# Mutations in a minibinder against S-adenosylmethionine decarboxylase proenzyme

The target was S-adenosylmethionine decarboxylase proenzyme from Nitrososphaerota.

Target sequence: MIRGLGRHIIAEFHECDAKTLKDEQLIKNLLTEAANASKSHILSSFSVNFGGEGGVSAILIIQESHISIHTWPEHNYAAVDIFTCGEKTDPVAALEVIANTLKPRFVNTMEVKRGVLTELRTREAQFY

Starting binder sequence: NKNKPVDADILKDAFATLVEDGFLEIASKVEDEEKRKEIRKLREEELERFERKVEEKGGKVTVKDFEDMMREYVARLKGFLN

A model of the two together, with the target as the first chain:
């Protein structure tokens, strides 16, 4: 807990193959592979197709956080959240696994460190 | 094991993520304003419902609780497409 509780990568995957984005089981399995690559401990997985154009949402609940994806096959686009905790986890490895399967033309990412705590100024604490 | 309690903040975060995903998928495809109001209301109600579930169980919510409640939400959302 000293250097931060977790790393959160928010990624926008553009120009992915629509057939891959519609395949619910493939997407769910992909998140499992990504979590394993990030060295996260998987507690559960859940996936759903909300209807409409065949978009898929999937989430892995891992011991300290989650990894999720929502696909818009009609836009060849996927929104990916990779939130992992612990010094041994590697969320970039998860991102790379996802990219290797979805084969986006480009990915926009932002990384946020979560749970950076200082105990020196509890009343005046600034996070991040 | 789906019946083992999980950190409630993790499940709240995961639930909110999927609720928002479902809202974005469905609400943009429904043009009837009364249905859109219902979808917005459903989104807010489901987030509150999960918060209440956490309180009722003293923070000891499980993956099964999460999955059961998410399936209910998804079923109601899909009703707006037909």
């Amino acid at each position: 807990m000293i250097r931060g509780l977790g790393r959160h990568i928010i990624a926008e995957f553009h120009e992915c193959d629509a057939k891959t984005l519609k395949d619910e089981q493939l997407i769910k399995n992909l998140l499992t592979e990504a979590a394993n690559a990030s060295k996260s401990h998987i507690l559960s997985s859940f996936s759903v197709n909300f209807g409409g154009e065949g978009g898929v949402s999937a989430i892995l609940i891992i011991q300290e956080s989650h990894i999720s994806i929502h696909t818009w096959p009609e836009h060849n686009y996927a929104a990916v959240d990779i939130f992992t905790c612990g010094e041994k986890t590697d969320p970039v490895a998860a991102l790379e696994v996802i990219a290797n399967t979805l084969k986006p033309r480009f990915v926009n990412t932002m990384e946020v460190k979560r749970g950076v705590l200082t105990e020196l100024r509890t009343r005046e604490a600034q996070f991040y | 094991n789906k019946n083992k309690p999980v950190d409630a903040d993790i499940l709240k975060d995961a639930f909110a993520t999927l609720v928002e995903d479902g809202f974005l998928e469905i609400a943009s495809k429904v043009e009837d304003e009364e249905k859109r109001k219902e979808i917005r209301k459903l989104r807010e109600e489901e987030l509150e419902r999960f918060e209440r579930k956490v309180e009722e169980k003293g923070g000891k919510v499980t993956v099964k609780d999460f999955e059961d409640m998410m399936r209910e939400y998804v079923a109601r959302l899909k009703g707006f497409l037909n």

All structures and binding effects here are model predictions, and experiments might show otherwise.

## Helix 3 and the target's strands

Trial 1 introduced E67I and K78V into the starting binder, the initial reference. Binder E67 had hydrogen-bonded to target S44 and touched F46, while binder K78 had hydrogen-bonded to the backbone of target N49 and touched F50. The pair was annotated as strongly affinity-reducing in the prediction. No reliable pose emerged. Neither new side chain can form hydrogen bonds, and both branch at the beta carbon, which suits helices poorly.

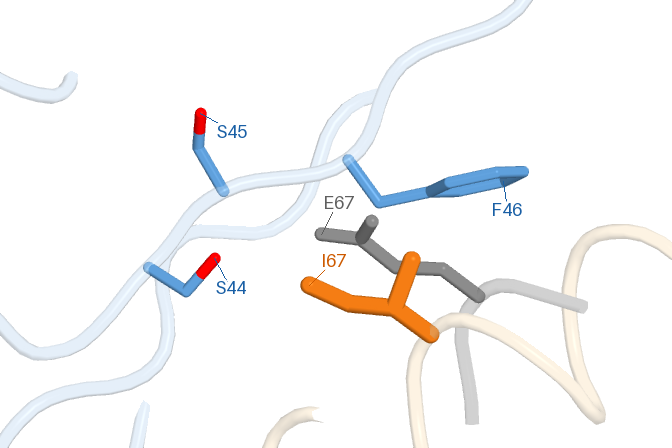
E67I near target S44, S45 and F46, with the old side chain in gray, the new one in orange and target residues in blue. The close-ups each come from a single predicted structure, whose polar contacts are dashed; the text counts only contacts that most of the models share.

Trial 2 combined V63I, at a contact with target S44, and K78F, beside target N49 and F50. The mutant was classified as affinity-neutral by prediction, and the reference stayed. Binder I63 also reached target I61, while binder F78 traded the hydrogen bond for packing against target V48 and F50. That bond therefore seemed replaceable.

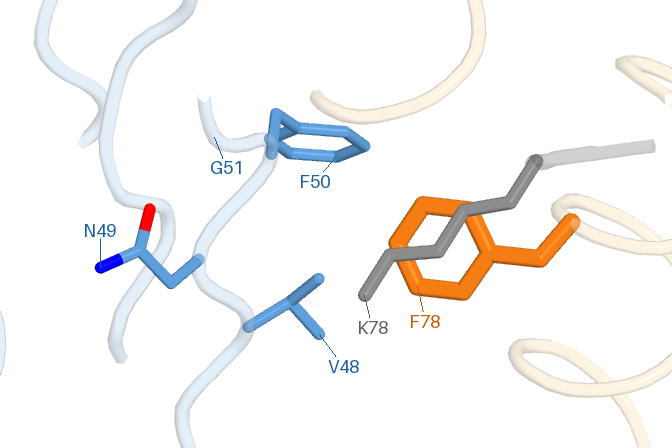
K78F with target V48, N49, F50 and G51.

## Helix 1 and the face around F50 and H70

Trial 3 tested E25Q and L77Q. Both original residues had touched target F50, and binder E25 had also hydrogen-bonded to target H70 while lying near the like-charged E74. The result was a worse predicted binder. Binder Q25 met target F50 and W72 and bonded to the G55 and T71 backbones, but binder Q77 only grazed F50. Lost hydrophobic cover may have outweighed the new bonds.

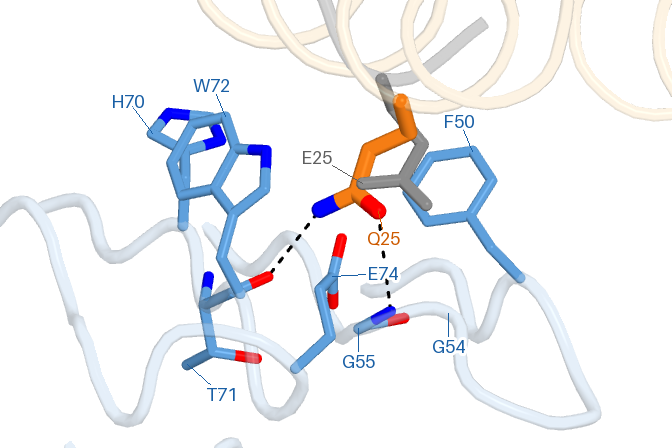
E25Q among target F50, G55, H70, T71, W72 and E74.

Trial 4 paired L18R with E25V. Binder L18 had rested against target F46 and I59, and binder E25 against target F50 and H70. The predicted annotation was affinity-reducing. The binder adopted a different pose, with its V25 against target R105, F106 and V107. A charged arginine probably suited the original hydrophobic patch poorly.

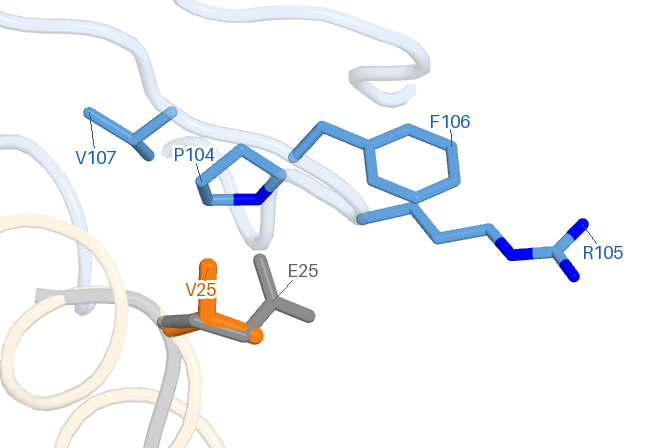
E25V beside target P104 to V107, with the old binder superimposed on the new pose.

Trial 5 made L18V, over target F46 and I59, and E67M, at the hydrogen bond to target S44. This mutant was classified as lowering predicted affinity. Binder V18 retained only target I59, and binder M67 merely brushed target S44 to F46. Both mutations loosened contact with F46, a plausible cause.

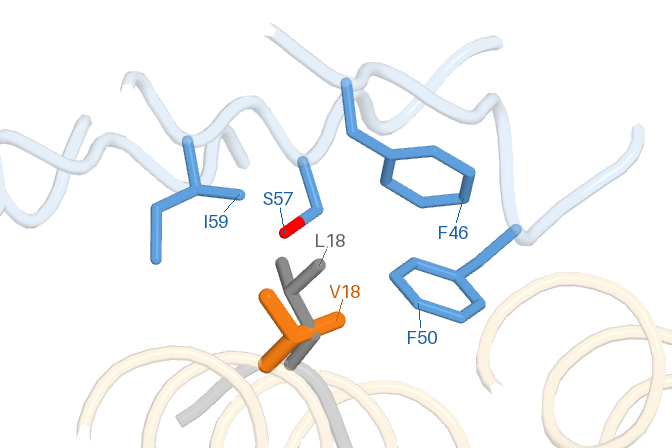
L18V with target F46, F50, S57 and I59.

Trial 6 introduced A14E and D21A. Binder A14 had lightly touched target I59 and I61, and binder D21 had bonded to target S57 and contacted H70. The pair gave a worse binder in the model. Binder E14 reached target I59 and H66 but approached the negative D81, while binder A21 made little contact. Charge repulsion may have contributed, as may the lost salt bridge between binder K29 and target E74.

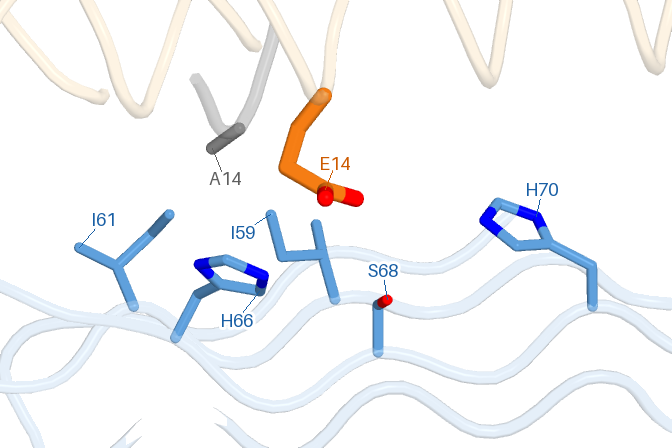
A14E with target I59, I61, H66, S68 and H70.

Trial 7 combined G22R, where glycine had scarcely reached target F50, with R71K, against target F46. The computed annotation was affinity-reducing. Binder R22 contacted target F50 and bonded to S57, and binder K71 kept its contact. Binder D21 and E25 lost their holds on target S57 and F50, respectively, suggesting that arginine displaced its neighbors.

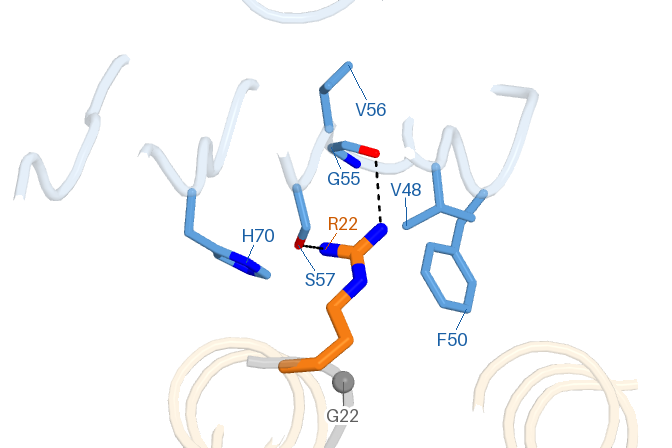
G22R with target V48, F50, S57 and H70.

Trial 8 tested G22I, at the same glycine beside target F50, and K29R, at the salt bridge to target E74. The mutant was classified as affinity-enhancing in the prediction and became the reference. Binder I22 lay against target V48 and F50, while binder R29 bonded to the F50 backbone. Isoleucine probably filled a hydrophobic gap, although this trial did not separate the two mutations.

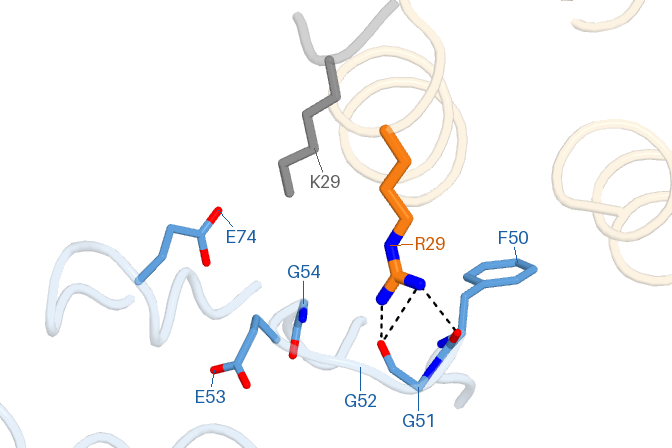
K29R beside target F50 to G54 and E74.

Trial 9 made L11Y and R29L. Binder L11 had touched target I61, and binder R29 had bonded to the backbone of target F50. The result was a much worse predicted binder. Binder Y11 still met target I61, but binder L29 had no lasting contact, and binder V6 and I10 lost target L43 and E64. Either tyrosine's bulk or the missing polar anchor could have been responsible.

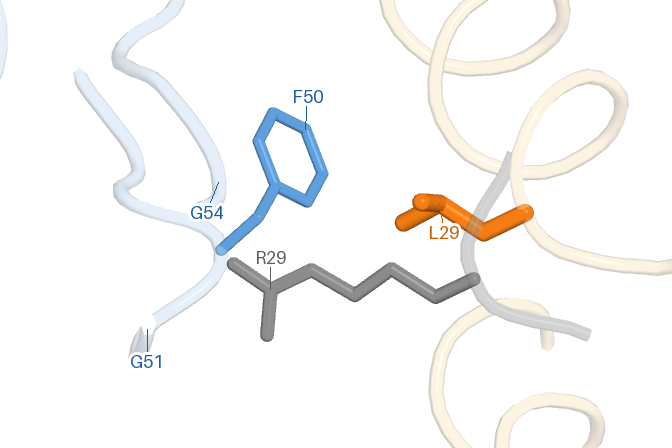
R29L with target F50, G51 and G54.

Trial 10 paired E25I, against target F50 and H70, with L81F, where leucine had no persistent target contact. The modelled annotation was affinity-reducing. Binder I25 touched target H70 and W72, and binder F81 only skimmed target F50. Binder I22 lost target V48 and binder D21 neared the like-charged target D81, so the helix may have sat less favorably.

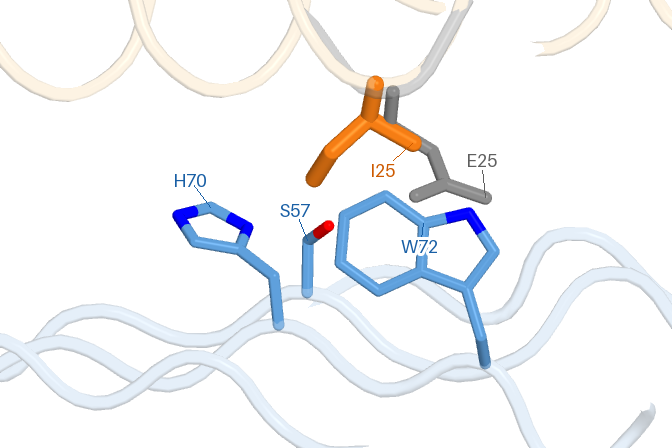
E25I with target S57, H70 and W72, the old binder superimposed on the new pose.

Trial 11 made D21G alone, removing a side chain that had rested on target H70. The mutant was classified as raising predicted affinity and became the reference. Glycine itself made little contact, but binder T17, L24 and E25 gained contacts with target H66, W72 and S57, respectively. Removing bulk and charge probably let the helix settle against the sheet.

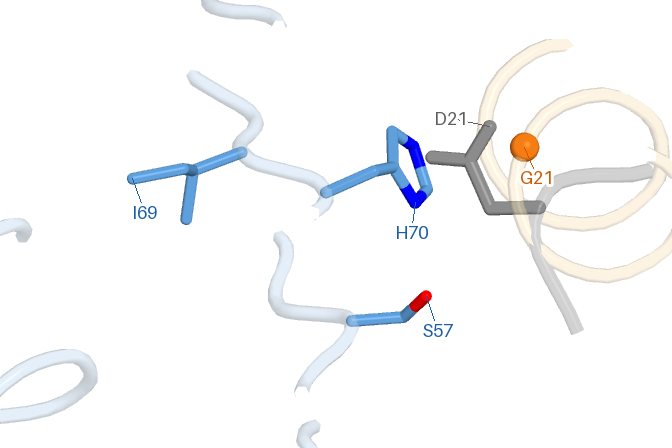
D21G with target S57, I69 and H70.

Trial 12 combined E25Q and V63I. Binder E25 had touched target F50 and H70 and bonded to S57 and the T71 backbone, while binder V63 had touched target S44. This gave a better predicted binder, which became the reference. Binder Q25 kept both bonds and added the target's V56 backbone and W72, and binder I63 stayed against target S44. An amide both donates and accepts hydrogen bonds, which likely suited this site. E25Q had fared differently in trial 3, but alongside L77Q and in an earlier reference.

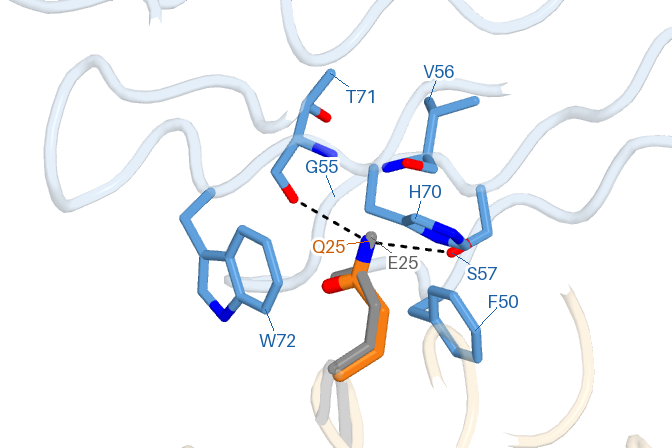
E25Q among target F50, V56, S57, H70, T71 and W72.

## The center and edges of the interface

Trial 13 introduced V6D and G21L. Binder V6 had grazed target L43, and binder G21 had grazed target S57 and H70. The predicted annotation was strongly affinity-reducing. Binder D6 made no stable contact, and binder L21 pressed against target H70, while binder A14 and I22 lost target I61 and V48. Leucine may have wedged the helix out of place, although V6D was not tested separately.

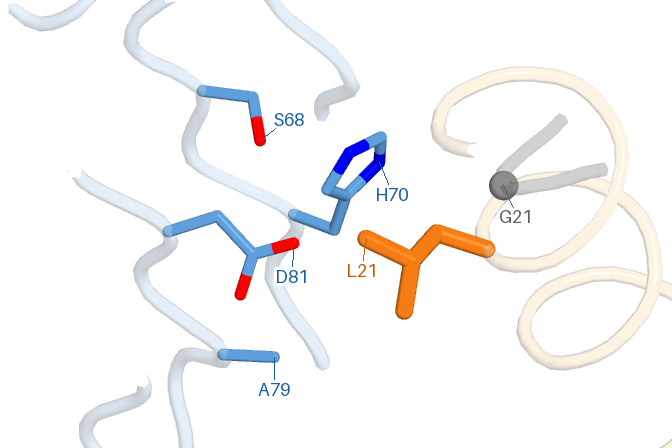
G21L with target S68, H70, A79 and D81.

Trial 14 made G79K, at a helix 3 position without lasting target contact. The mutant was classified as affinity-neutral by prediction and was not retained. Lysine also stayed clear of the target, consistent with a position outside the interface.

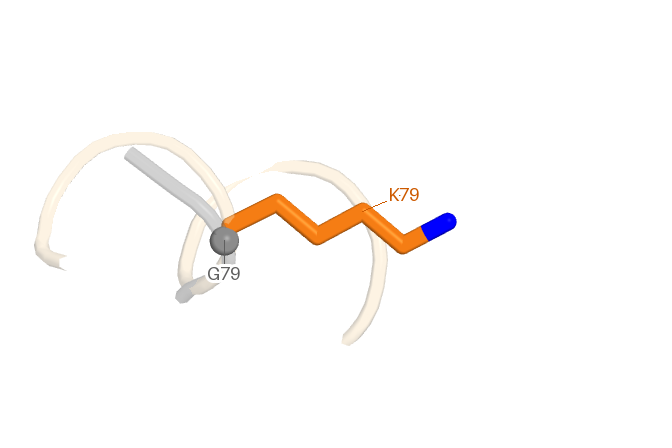
G79K, with no target residue near enough to be drawn.

Trial 15 reverted binder I22, which had covered target V48 and F50, with I22G alone. The result was a much worse binder in the model. Glycine barely reached target F50 and H70, and binder D13 and T17 lost target H66. This isolated the value of isoleucine, probably as both hydrophobic filler and a better helix former than glycine.

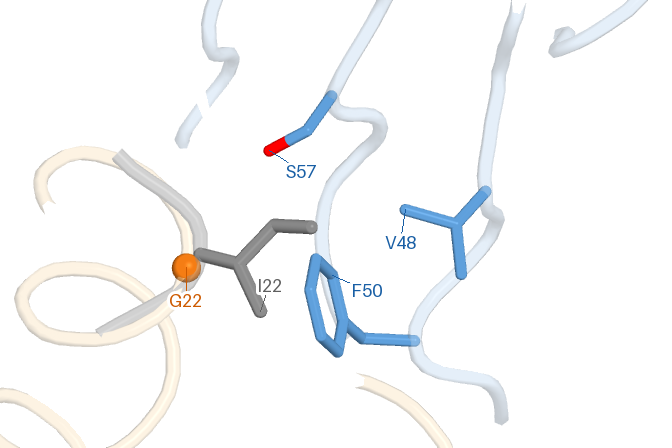
I22G with target V48, F50 and S57.

Trial 16 tested R71K alone, at a contact with target F46. The computed annotation was affinity-neutral, and the reference stayed. Lysine preserved the contact, presumably through its similar aliphatic stem. This pointed toward G22R as the liability in trial 7, though the reference had since changed.

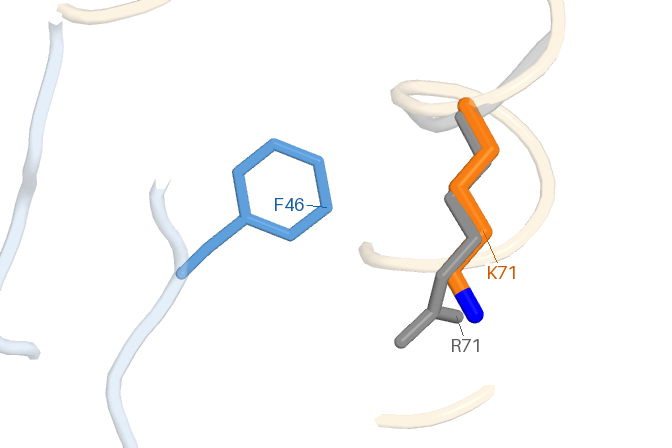
R71K beside target F46.

Trial 17 paired R29K with M70V. In this reference, binder R29 had touched target G54 and W72 and formed a salt bridge with E74, while binder M70 had touched target F46. The mutant was classified as sharply lowering predicted affinity. Binder K29 kept only the salt bridge, and binder V70 still met target F46. Arginine's broad, flat end group may have mattered beyond its charge, or valine may have fitted the helix poorly.

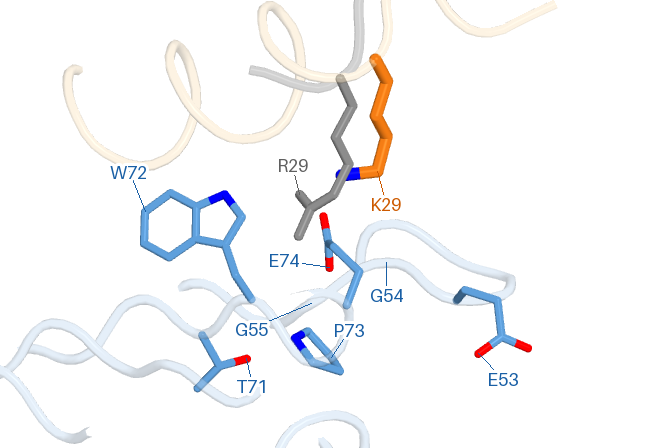
R29K with target G54, W72, E74 and their neighbors.

Trial 18 made I10A, shortening a side chain that had lain against target E64. There was essentially no change in predicted binding, and the reference stayed. Alanine lost the contact, suggesting that this peripheral packing contributed little.

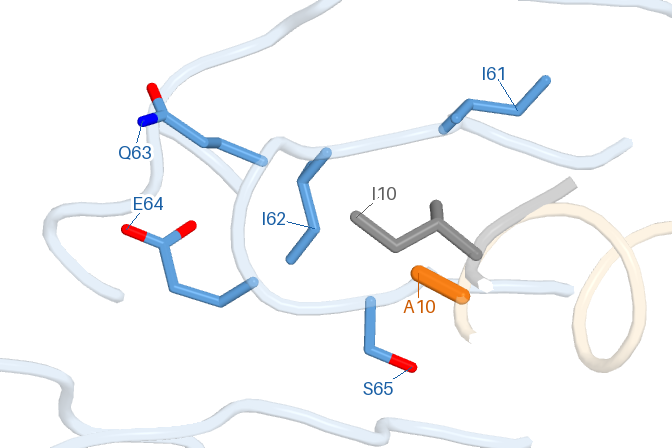
I10A beside target I61 to S65.

Trial 19 combined Q25M and R29T. Binder Q25 had touched target F50 and W72 and bonded to V56, S57 and T71, while binder R29 had engaged target G54, W72 and E74. The predicted annotation was strongly affinity-reducing. Binder M25 packed broadly but without hydrogen bonds, and binder T29 hardly reached target E74. Extra packing apparently could not replace the polar interactions.

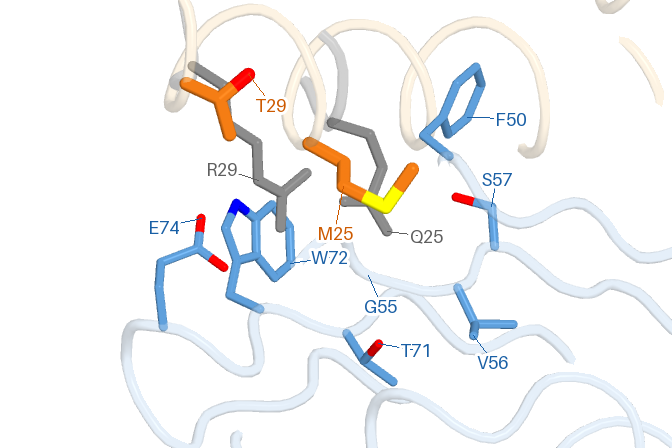
Q25M and R29T with target F50, G55 to S57, T71, W72 and E74.

## The complete interface

The best design came from trial 12 and carried D21G, G22I, E25Q, K29R and V63I. It was predicted to bind far better than the starting binder, with a confidently modelled interface.

Final binder sequence: NKNKPVDADILKDAFATLVEGIFLQIASRVEDEEKRKEIRKLREEELERFERKVEEKGGKVTIKDFEDMMREYVARLKGFLN

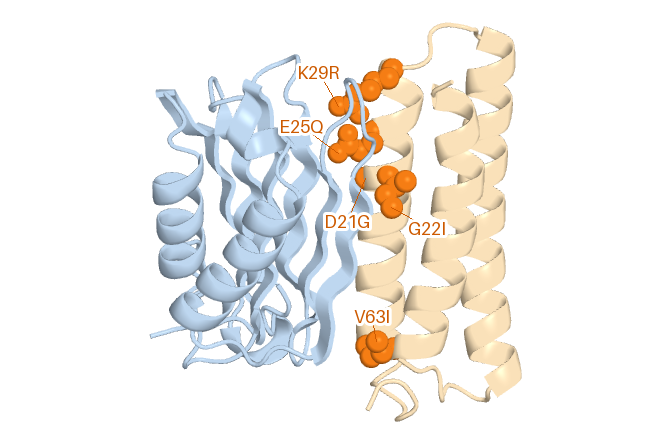
The final complex, with the target in pale blue, the binder in pale orange and side chains that differ from the start as orange spheres.

The predictions favored hydrophobic cover over target F46, V48, F50, I59 and I61. Binder L11, L18 and I22 supplied it from helix 1, and binder F66, M70 and V74 from helix 3. The clearest evidence from single mutations favored isoleucine over glycine at binder position 22, and glycine over aspartate at position 21, facing target H70.

Beside this patch, the predictions favored polar partners: glutamine at binder position 25 for target S57 and the V56 and T71 backbones, and arginine at position 29 for target W72 and E74. Binder E67, bonded to target S44, also appeared worth keeping. These preferences rested on paired mutations and were less certain.

Binder positions 10, 71 and 79 tolerated the substitutions tried. The predictions argued against emptying position 22 and, more tentatively, against bulk at 21, arginine at 18 or 22, a shorter side chain at 18, acidic residues near target D81, and nonpolar replacements at 25, 29 or 67.